Interviewer: The binder covers the C-terminal tail of a phage gp6-like head-tail connector protein from Eubacteriales, along with nearby helix ends and loops.

The target reads: MLKDIKILLNINDNSKDSILNIYIRKATTLIQNYLNNYNFKSDYIQANFKDAIIDIVVSAYNFKDNKNIKSKTQGARSITYADNTAFTITDSVANLLPMPYVKMY

The starting minibinder, our first baseline, reads: SKKEKALKLQEQIIKIHEENARKKPGIQAKLSKKYAKLIREEAKLIRKDPEKGLRVVRREVEKAIAEGPENNPEKERASRELLRVLKSN

In silico complex, binder last:
Amino acid sequence: MLKDIKILLNINDNSKDSILNIYIRKATTLIQNYLNNYNFKSDYIQANFKDAIIDIVVSAYNFKDNKNIKSKTQGARSITYADNTAFTITDSVANLLPMPYVKMY
Amino acid sequence: SKKEKALKLQEQIIKIHEENARKKPGIQAKLSKKYAKLIREEAKLIRKDPEKGLRVVRREVEKAIAEGPENNPEKERASRELLRVLKSN
């Protein structure tokens, strides 16, 4: 998984491994909360929903780079209340996942 | 009474669904809104025809528990207590 993420981000060394592993953990938690199924633990999600994790991590990493560049010119407040889409379940991510488990009772 | 206890527990579960409909994203919110409406219809049935209504709800709660837990401990507790009430004499 980390190897595939680095390929998609055009990263050829290990300098970003720590931040990417944090992003993988955050994406895993986001998916776990979305699916809402007690049986889907972090290990299961990372084994079975890799493409969704990859999509979230790559998108979050690219969003951070764009935000960091623009925040230097206008102050963080005026830039940061533009829509923050990092670490969200987009429609494309949702299409890579089963339906969330929500019971009537 | 059994009827009153069941209706009270249904109301608790409805409120959990309504909170989730406000706070959860996308399809989770839609499902919770749908389920709150369906439970209200079952509560109306319990009031109109208690014997039939309680039987319908018991069947649905048994099915839900057999499917396995969702990651919502408050709702799981309310659903298990509702089943206990529905099975009591």

Designer: All structures and outcomes here are computed, not measured. Replacements are always in the binder, and the residues they touch are the target's.

Interviewer: I39 in helix 2 rests on M104 and Y105, and E60 in helix 3 on Y105. Would I39L with E60A be a step backward?

Designer: No, the prediction is more like standing still, so the baseline stays. Both keep their contacts, suggesting that glutamate's charge matters little here.

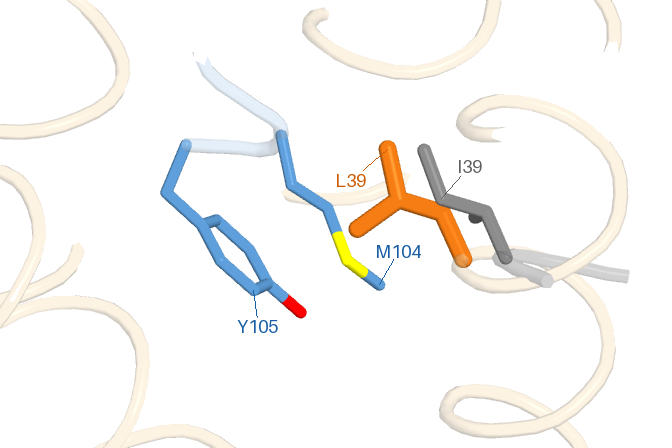
I39L beside target M104 and Y105, with the old side chain gray, the new one orange and target residues blue. These views use one predicted model apiece and draw its polar contacts as dashes; only those that persist from model to model count as bonds in the text.

Interviewer: I14 in helix 1 has no lasting contact, while E67 in helix 3 hydrogen-bonds to Y101 through its backbone. How do I14E and E67R affect the bound state?

Designer: It is greatly stabilised in the model, and this becomes the baseline. R67 keeps that bond and also lies against Y101, as arginine often does with aromatic rings. E14 stays off the target, though it could contribute indirectly.

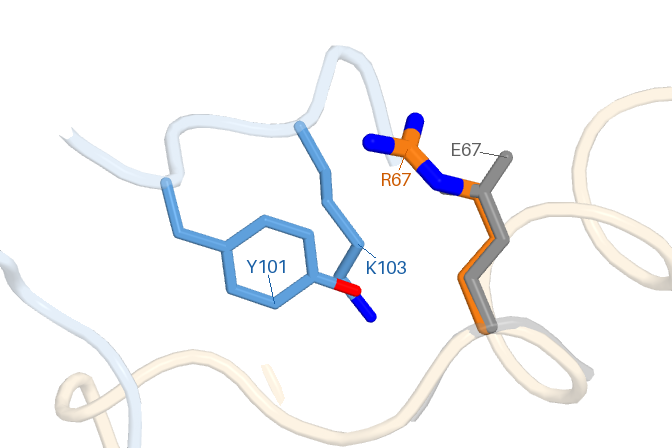
E67R with target Y101 and K103.

Interviewer: In helix 2, I27 touches P100, while E42 touches M104 and hydrogen-bonds to Y105. Claim: I27Q with E42H binds better. Agree?

Designer: Disagree; predicted binding is far worse. No reliable pose emerges, so contacts cannot explain why.

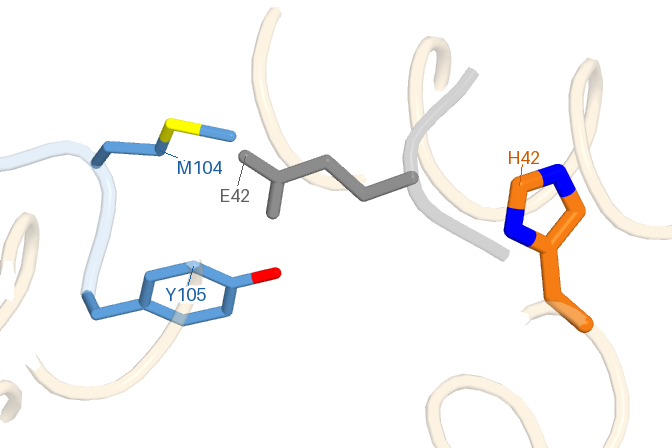
E42H overlaid on the baseline pose, with target M104 and Y105.

Interviewer: A64 in helix 3 and K75 in helix 4 both hydrogen-bond to K103 and touch Y105. Loop residue E70 bonds to N36 and the K103 backbone, lying along Y101 to K103. Are A64L, E70H and K75N a gain or a loss?

Designer: A large predicted loss, with no trustworthy placement. Disturbing three partners of K103 together may be too much.

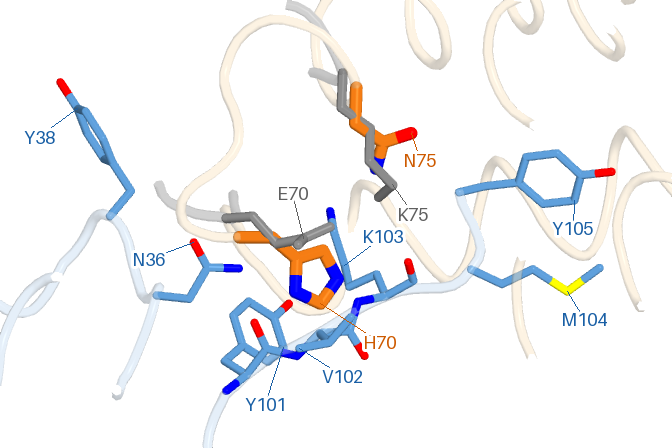
E70H and K75N overlaid on the baseline pose, near target N36 and Y101 to Y105.

Interviewer: Loop residue P69 touches Y38 and pairs with its backbone. Give a verdict on P69T with I39Y and E70S, whose original contacts we've covered.

Designer: Much looser, by prediction, and the docking is uncertain. Serine may fall short of glutamate's partners, or tyrosine may crowd the tail.

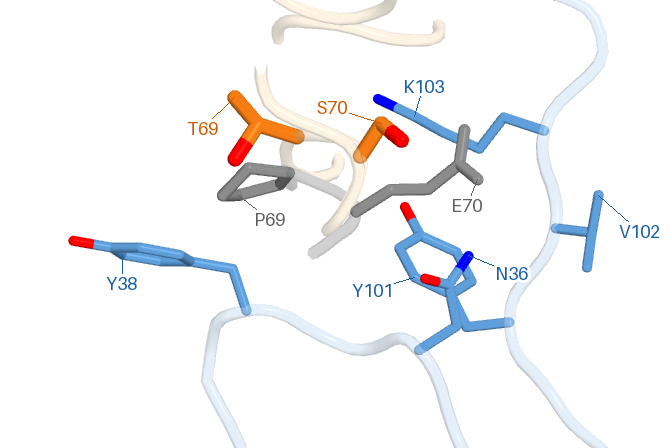
E70S and P69T overlaid on the baseline pose, near target N36, Y38 and Y101 to K103.

Interviewer: Next to E70, N71 touches N36 and pairs with its backbone, while E42 holds Y105. With E42L, E70D and N71D, is binding tightened or loosened?

Designer: Sharply loosened, the model suggests, with no dependable pose. Leucine's side chain cannot hydrogen-bond, and aspartate keeps E70's charge with less reach. Either might matter.

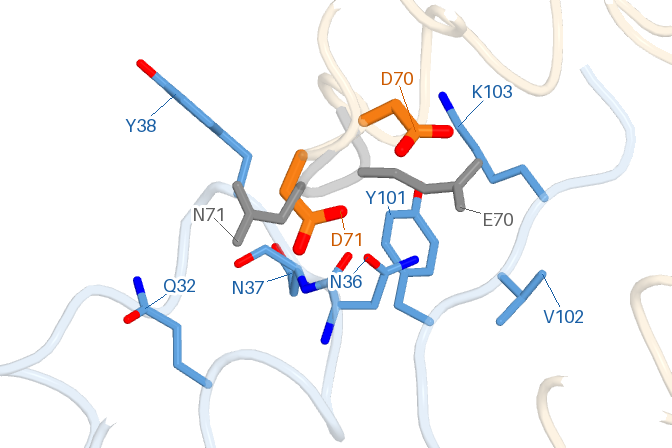
E70D and N71D overlaid on the baseline pose, near target N36, Y38 and K103.

Interviewer: V61 in helix 3 touches Y105, as E42 does, and R67 lies on Y101. Would E42D, V61I and R67E be a step backward?

Designer: Yes, predicted binding worsens greatly and the pose is unresolved. Undoing the arginine is one suspect, but the fit around Y105 may also suffer.

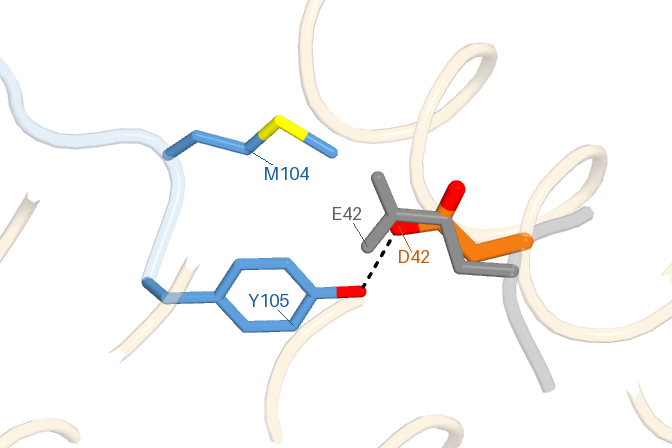
E42D with target M104 and Y105.

Interviewer: E11 in helix 1 has no steady partner, and V57 in helix 3 touches Y105. What do E11D and V57A do to the bound state?

Designer: It is essentially unaltered in the model, so neither is kept. D11 stays clear and A57 loses Y105, while binder E42 now presses against that tyrosine, perhaps compensating.

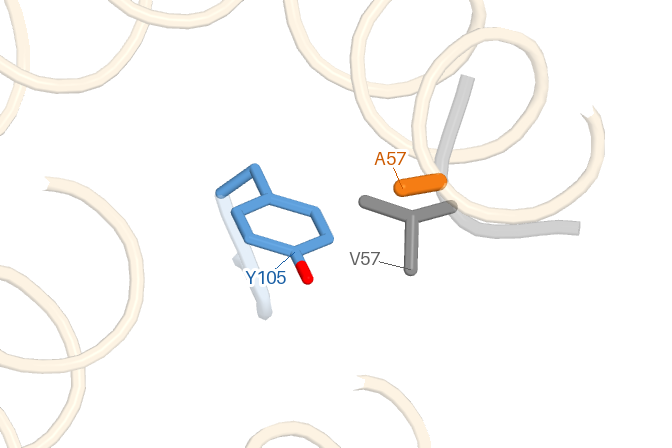
V57A with target Y105.

Interviewer: E76 in helix 4 forms a salt bridge with K103, which A64's backbone also holds. Claim: A64P with E76Y binds better. Agree?

Designer: Disagree; it is expected to bind far worse, and no convincing complex appears. Tyrosine removes the charge pairing, and proline probably distorts helix 3.

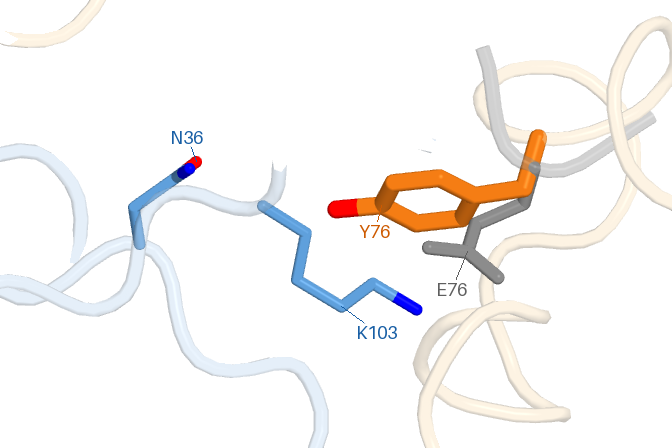
E76Y overlaid on the baseline pose, with target N36 and K103.

Interviewer: Loop residue K24 has no persistent contact, and N71 meets only N36. Are K24Y and N71H a gain or a loss?

Designer: A predicted gain, and the new baseline. Y24 settles against N33, Y34 and I89. H71 keeps the backbone pairing, reaches Q32 and N37, and hydrogen-bonds to N33. Both rings plausibly help by widening the interface.

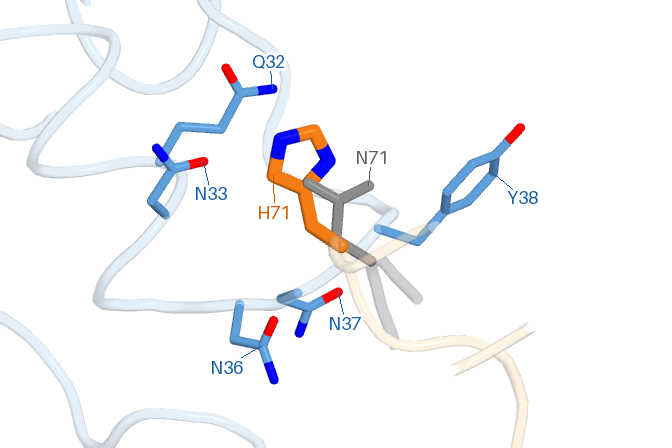
N71H with target Q32, N33 and N36 to Y38.

Interviewer: In helix 2, I27 touches P100, L31 touches V102 and E42 bonds to Y105. Your verdict on I27Q, L31Q and E42H?

Designer: Tighter, as modelled, so all three join the baseline. Q27 shifts to M99, Q31 keeps V102, and H42 bonds to Y105 while resting against it and M104. Two of these replacements fared badly earlier, so L31Q or the added rings apparently change their effect.

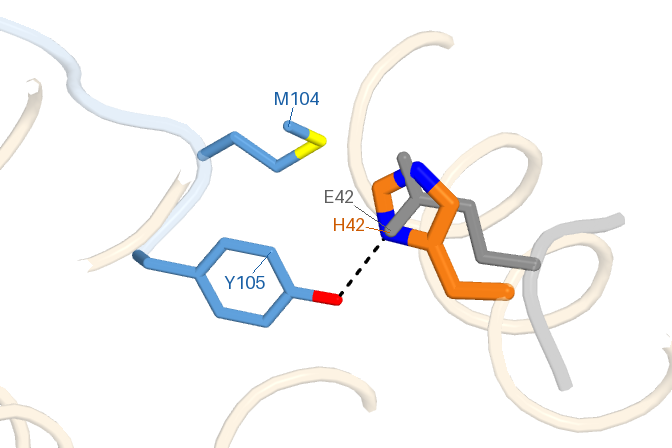
E42H with target M104 and Y105.

Interviewer: A64 nestles against K103 and Y105, and K75 bonds to the K103 backbone. With A64G and K75V, is binding tightened or loosened?

Designer: Greatly loosened, by the look of the prediction. G64 retains only its backbone bond. V75 touches K103 and Y105 without hydrogen-bonding, and binder E70 loses its bond to N36. Greasy contact seems a poor substitute for that network.

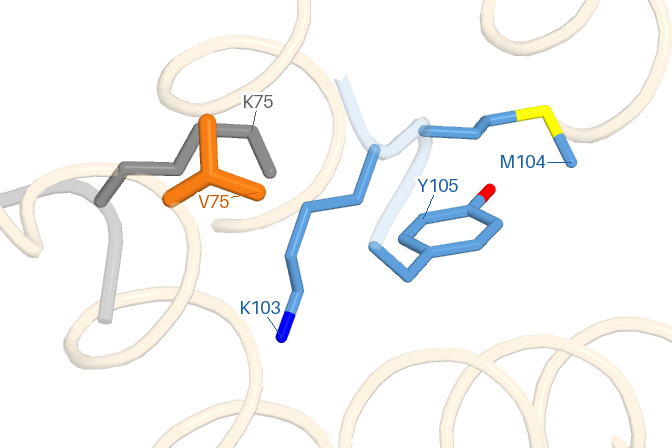
K75V with target K103 to Y105, the old binder overlaid on the new pose.

Interviewer: E70 and E76 both hold K103. Would E70R with E76D be a step backward?

Designer: Yes, a long one in the prediction, with no credible pose. Arginine may repel the lysine, and aspartate may be too short for the salt bridge.

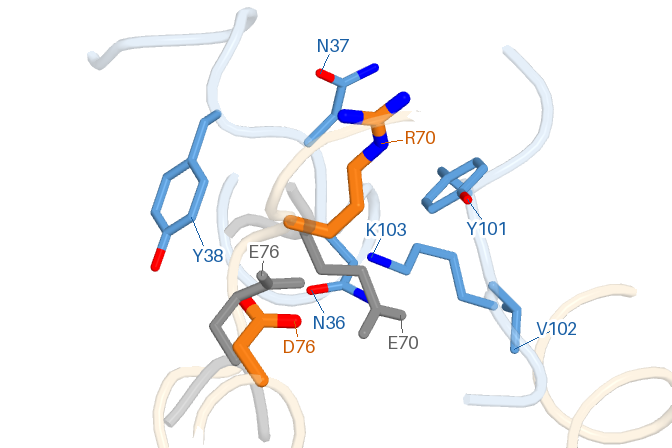
E70R and E76D near target N36, Y101 and K103.

Interviewer: Q28 in helix 2 touches Y34 and P100, V57 touches Y105, and E70 links N36 to K103. How do Q28E, V57D and E70A affect the bound state?

Designer: The model finds it severely destabilised and cannot place the binder firmly. Two charges arrive beside largely nonpolar partners while E70's side-chain bonds go, so the cause is unclear.

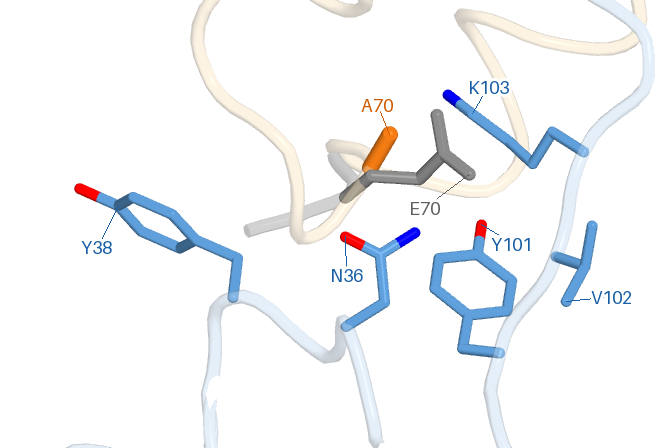
E70A overlaid on the baseline pose, near target N36, Y101 and K103.

Interviewer: In helix 2, Y35 spans V102 to M104, and L38 touches M104. Claim: Y35S with L38Y binds better. Agree?

Designer: Disagree; predicted binding is worse. Both new residues touch only M104, so the binder's new tyrosine apparently cannot replace the old one's broad coverage.

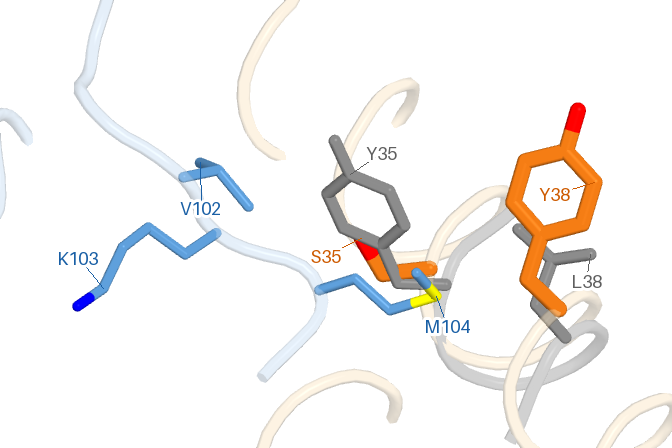
Y35S and L38Y with target V102 to M104.

Interviewer: Q31 touches V102, while R67 bonds to Y101 and now leans on K103, beside E70. Are Q31W, R67K and E70Q a gain or a loss?

Designer: A heavy predicted loss. W31 keeps V102, but K67 retains only the Y101 bond, and Q70 holds N36 while losing the K103 backbone bond. A weaker grip on K103 is a plausible reason.

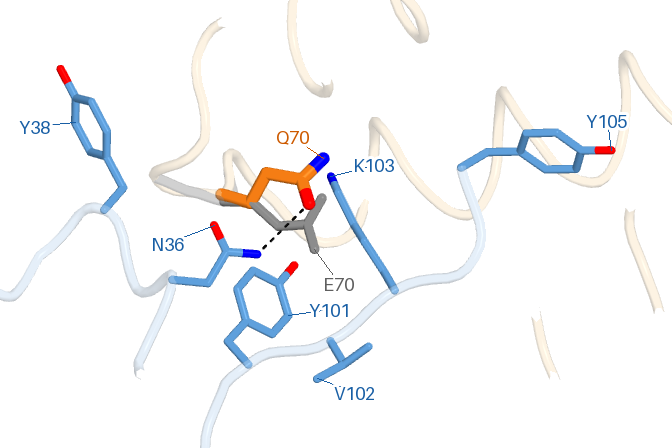
E70Q near target N36, Y101 and K103.

Interviewer: R67 meets Y101 and K103, and P69 rests on Y38. Your verdict on R67Q with P69Y?

Designer: Far looser, as computed, with no settled pose. The loop may need proline's rigidity, or arginine's reach may be missed.

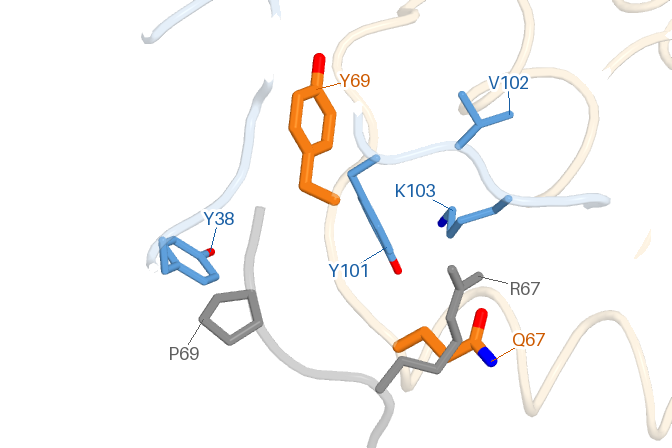
R67Q and P69Y with target Y38 and Y101 to K103.

Interviewer: A64 sits against K103 and Y105, and E70 links N36 to the tail. With A64M and E70Q, is binding tightened or loosened?

Designer: Much loosened, the model indicates. M64 keeps alanine's contacts, while Q70 leaves N36 and bonds to the Y101 and K103 backbones. Losing the negative charge near K103 could explain both glutamine candidates, though neither isolates it.

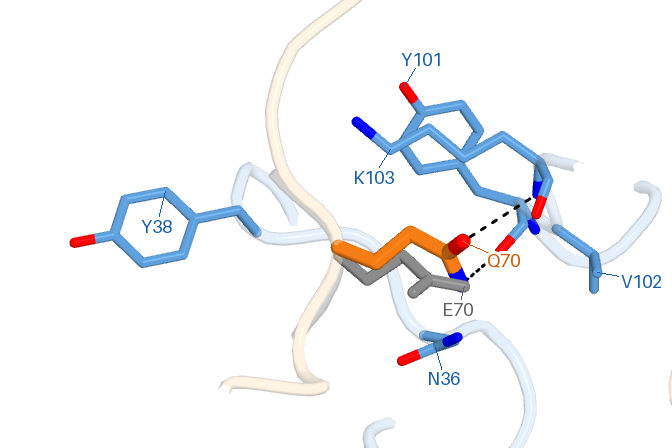
E70Q near target N36 and Y101 to K103.

Interviewer: Loop residue P25 touches I89, and E76 pairs with K103. Would P25I with E76Q be a step backward?

Designer: Yes, predicted binding worsens sharply, leaving the pose in doubt. Glutamine cannot form the salt bridge, and isoleucine may reshape the loop.

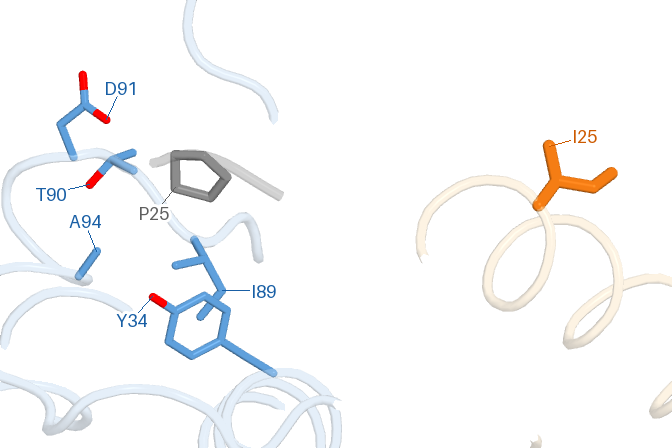
P25I overlaid on the baseline pose, near target Y34 and I89.

Interviewer: Which design comes out best?

Designer: The one carrying I14E, K24Y, I27Q, L31Q, E42H, E67R and N71H, predicted to bind far better than the start, with a confidently modelled interface.

It reads: SKKEKALKLQEQIEKIHEENARKYPGQQAKQSKKYAKLIREHAKLIRKDPEKGLRVVRREVEKAIARGPEHNPEKERASRELLRVLKSN

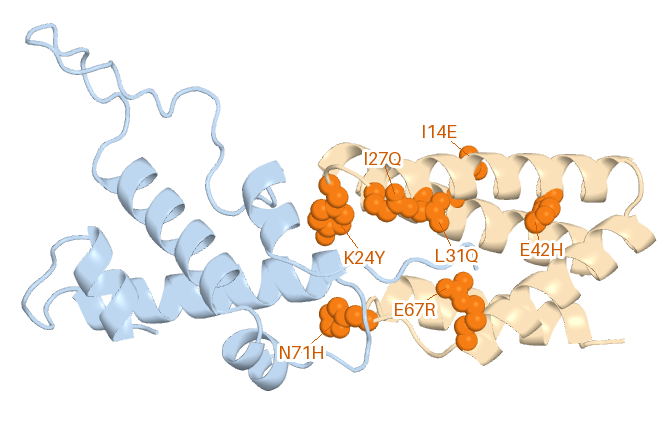
The final complex, with the target pale blue, the binder pale orange and changed side chains as orange spheres.

Interviewer: What does this target want from a binder?

Designer: The predictions favor enclosing its tail. Target M104 and Y105 sit among the binder's hydrophobic Y35, L38, I39 and V61, with hydrogen bonds from Q10, H17, H42 and S79. Around target Y101 and K103, they favor a small A64, the long basic R67 and K75, and full-length glutamates at 70 and 76. Rings at binder positions 24 and 71 extend coverage to target I89 and N33.

Binder positions 57 and 60 tolerate alanine. Avoid shrinking the binder's Y35 or replacing its A64, E70, E76 or loop prolines. Every candidate that did so scored worse in the model, although each carried other replacements, so no single position's importance is proven.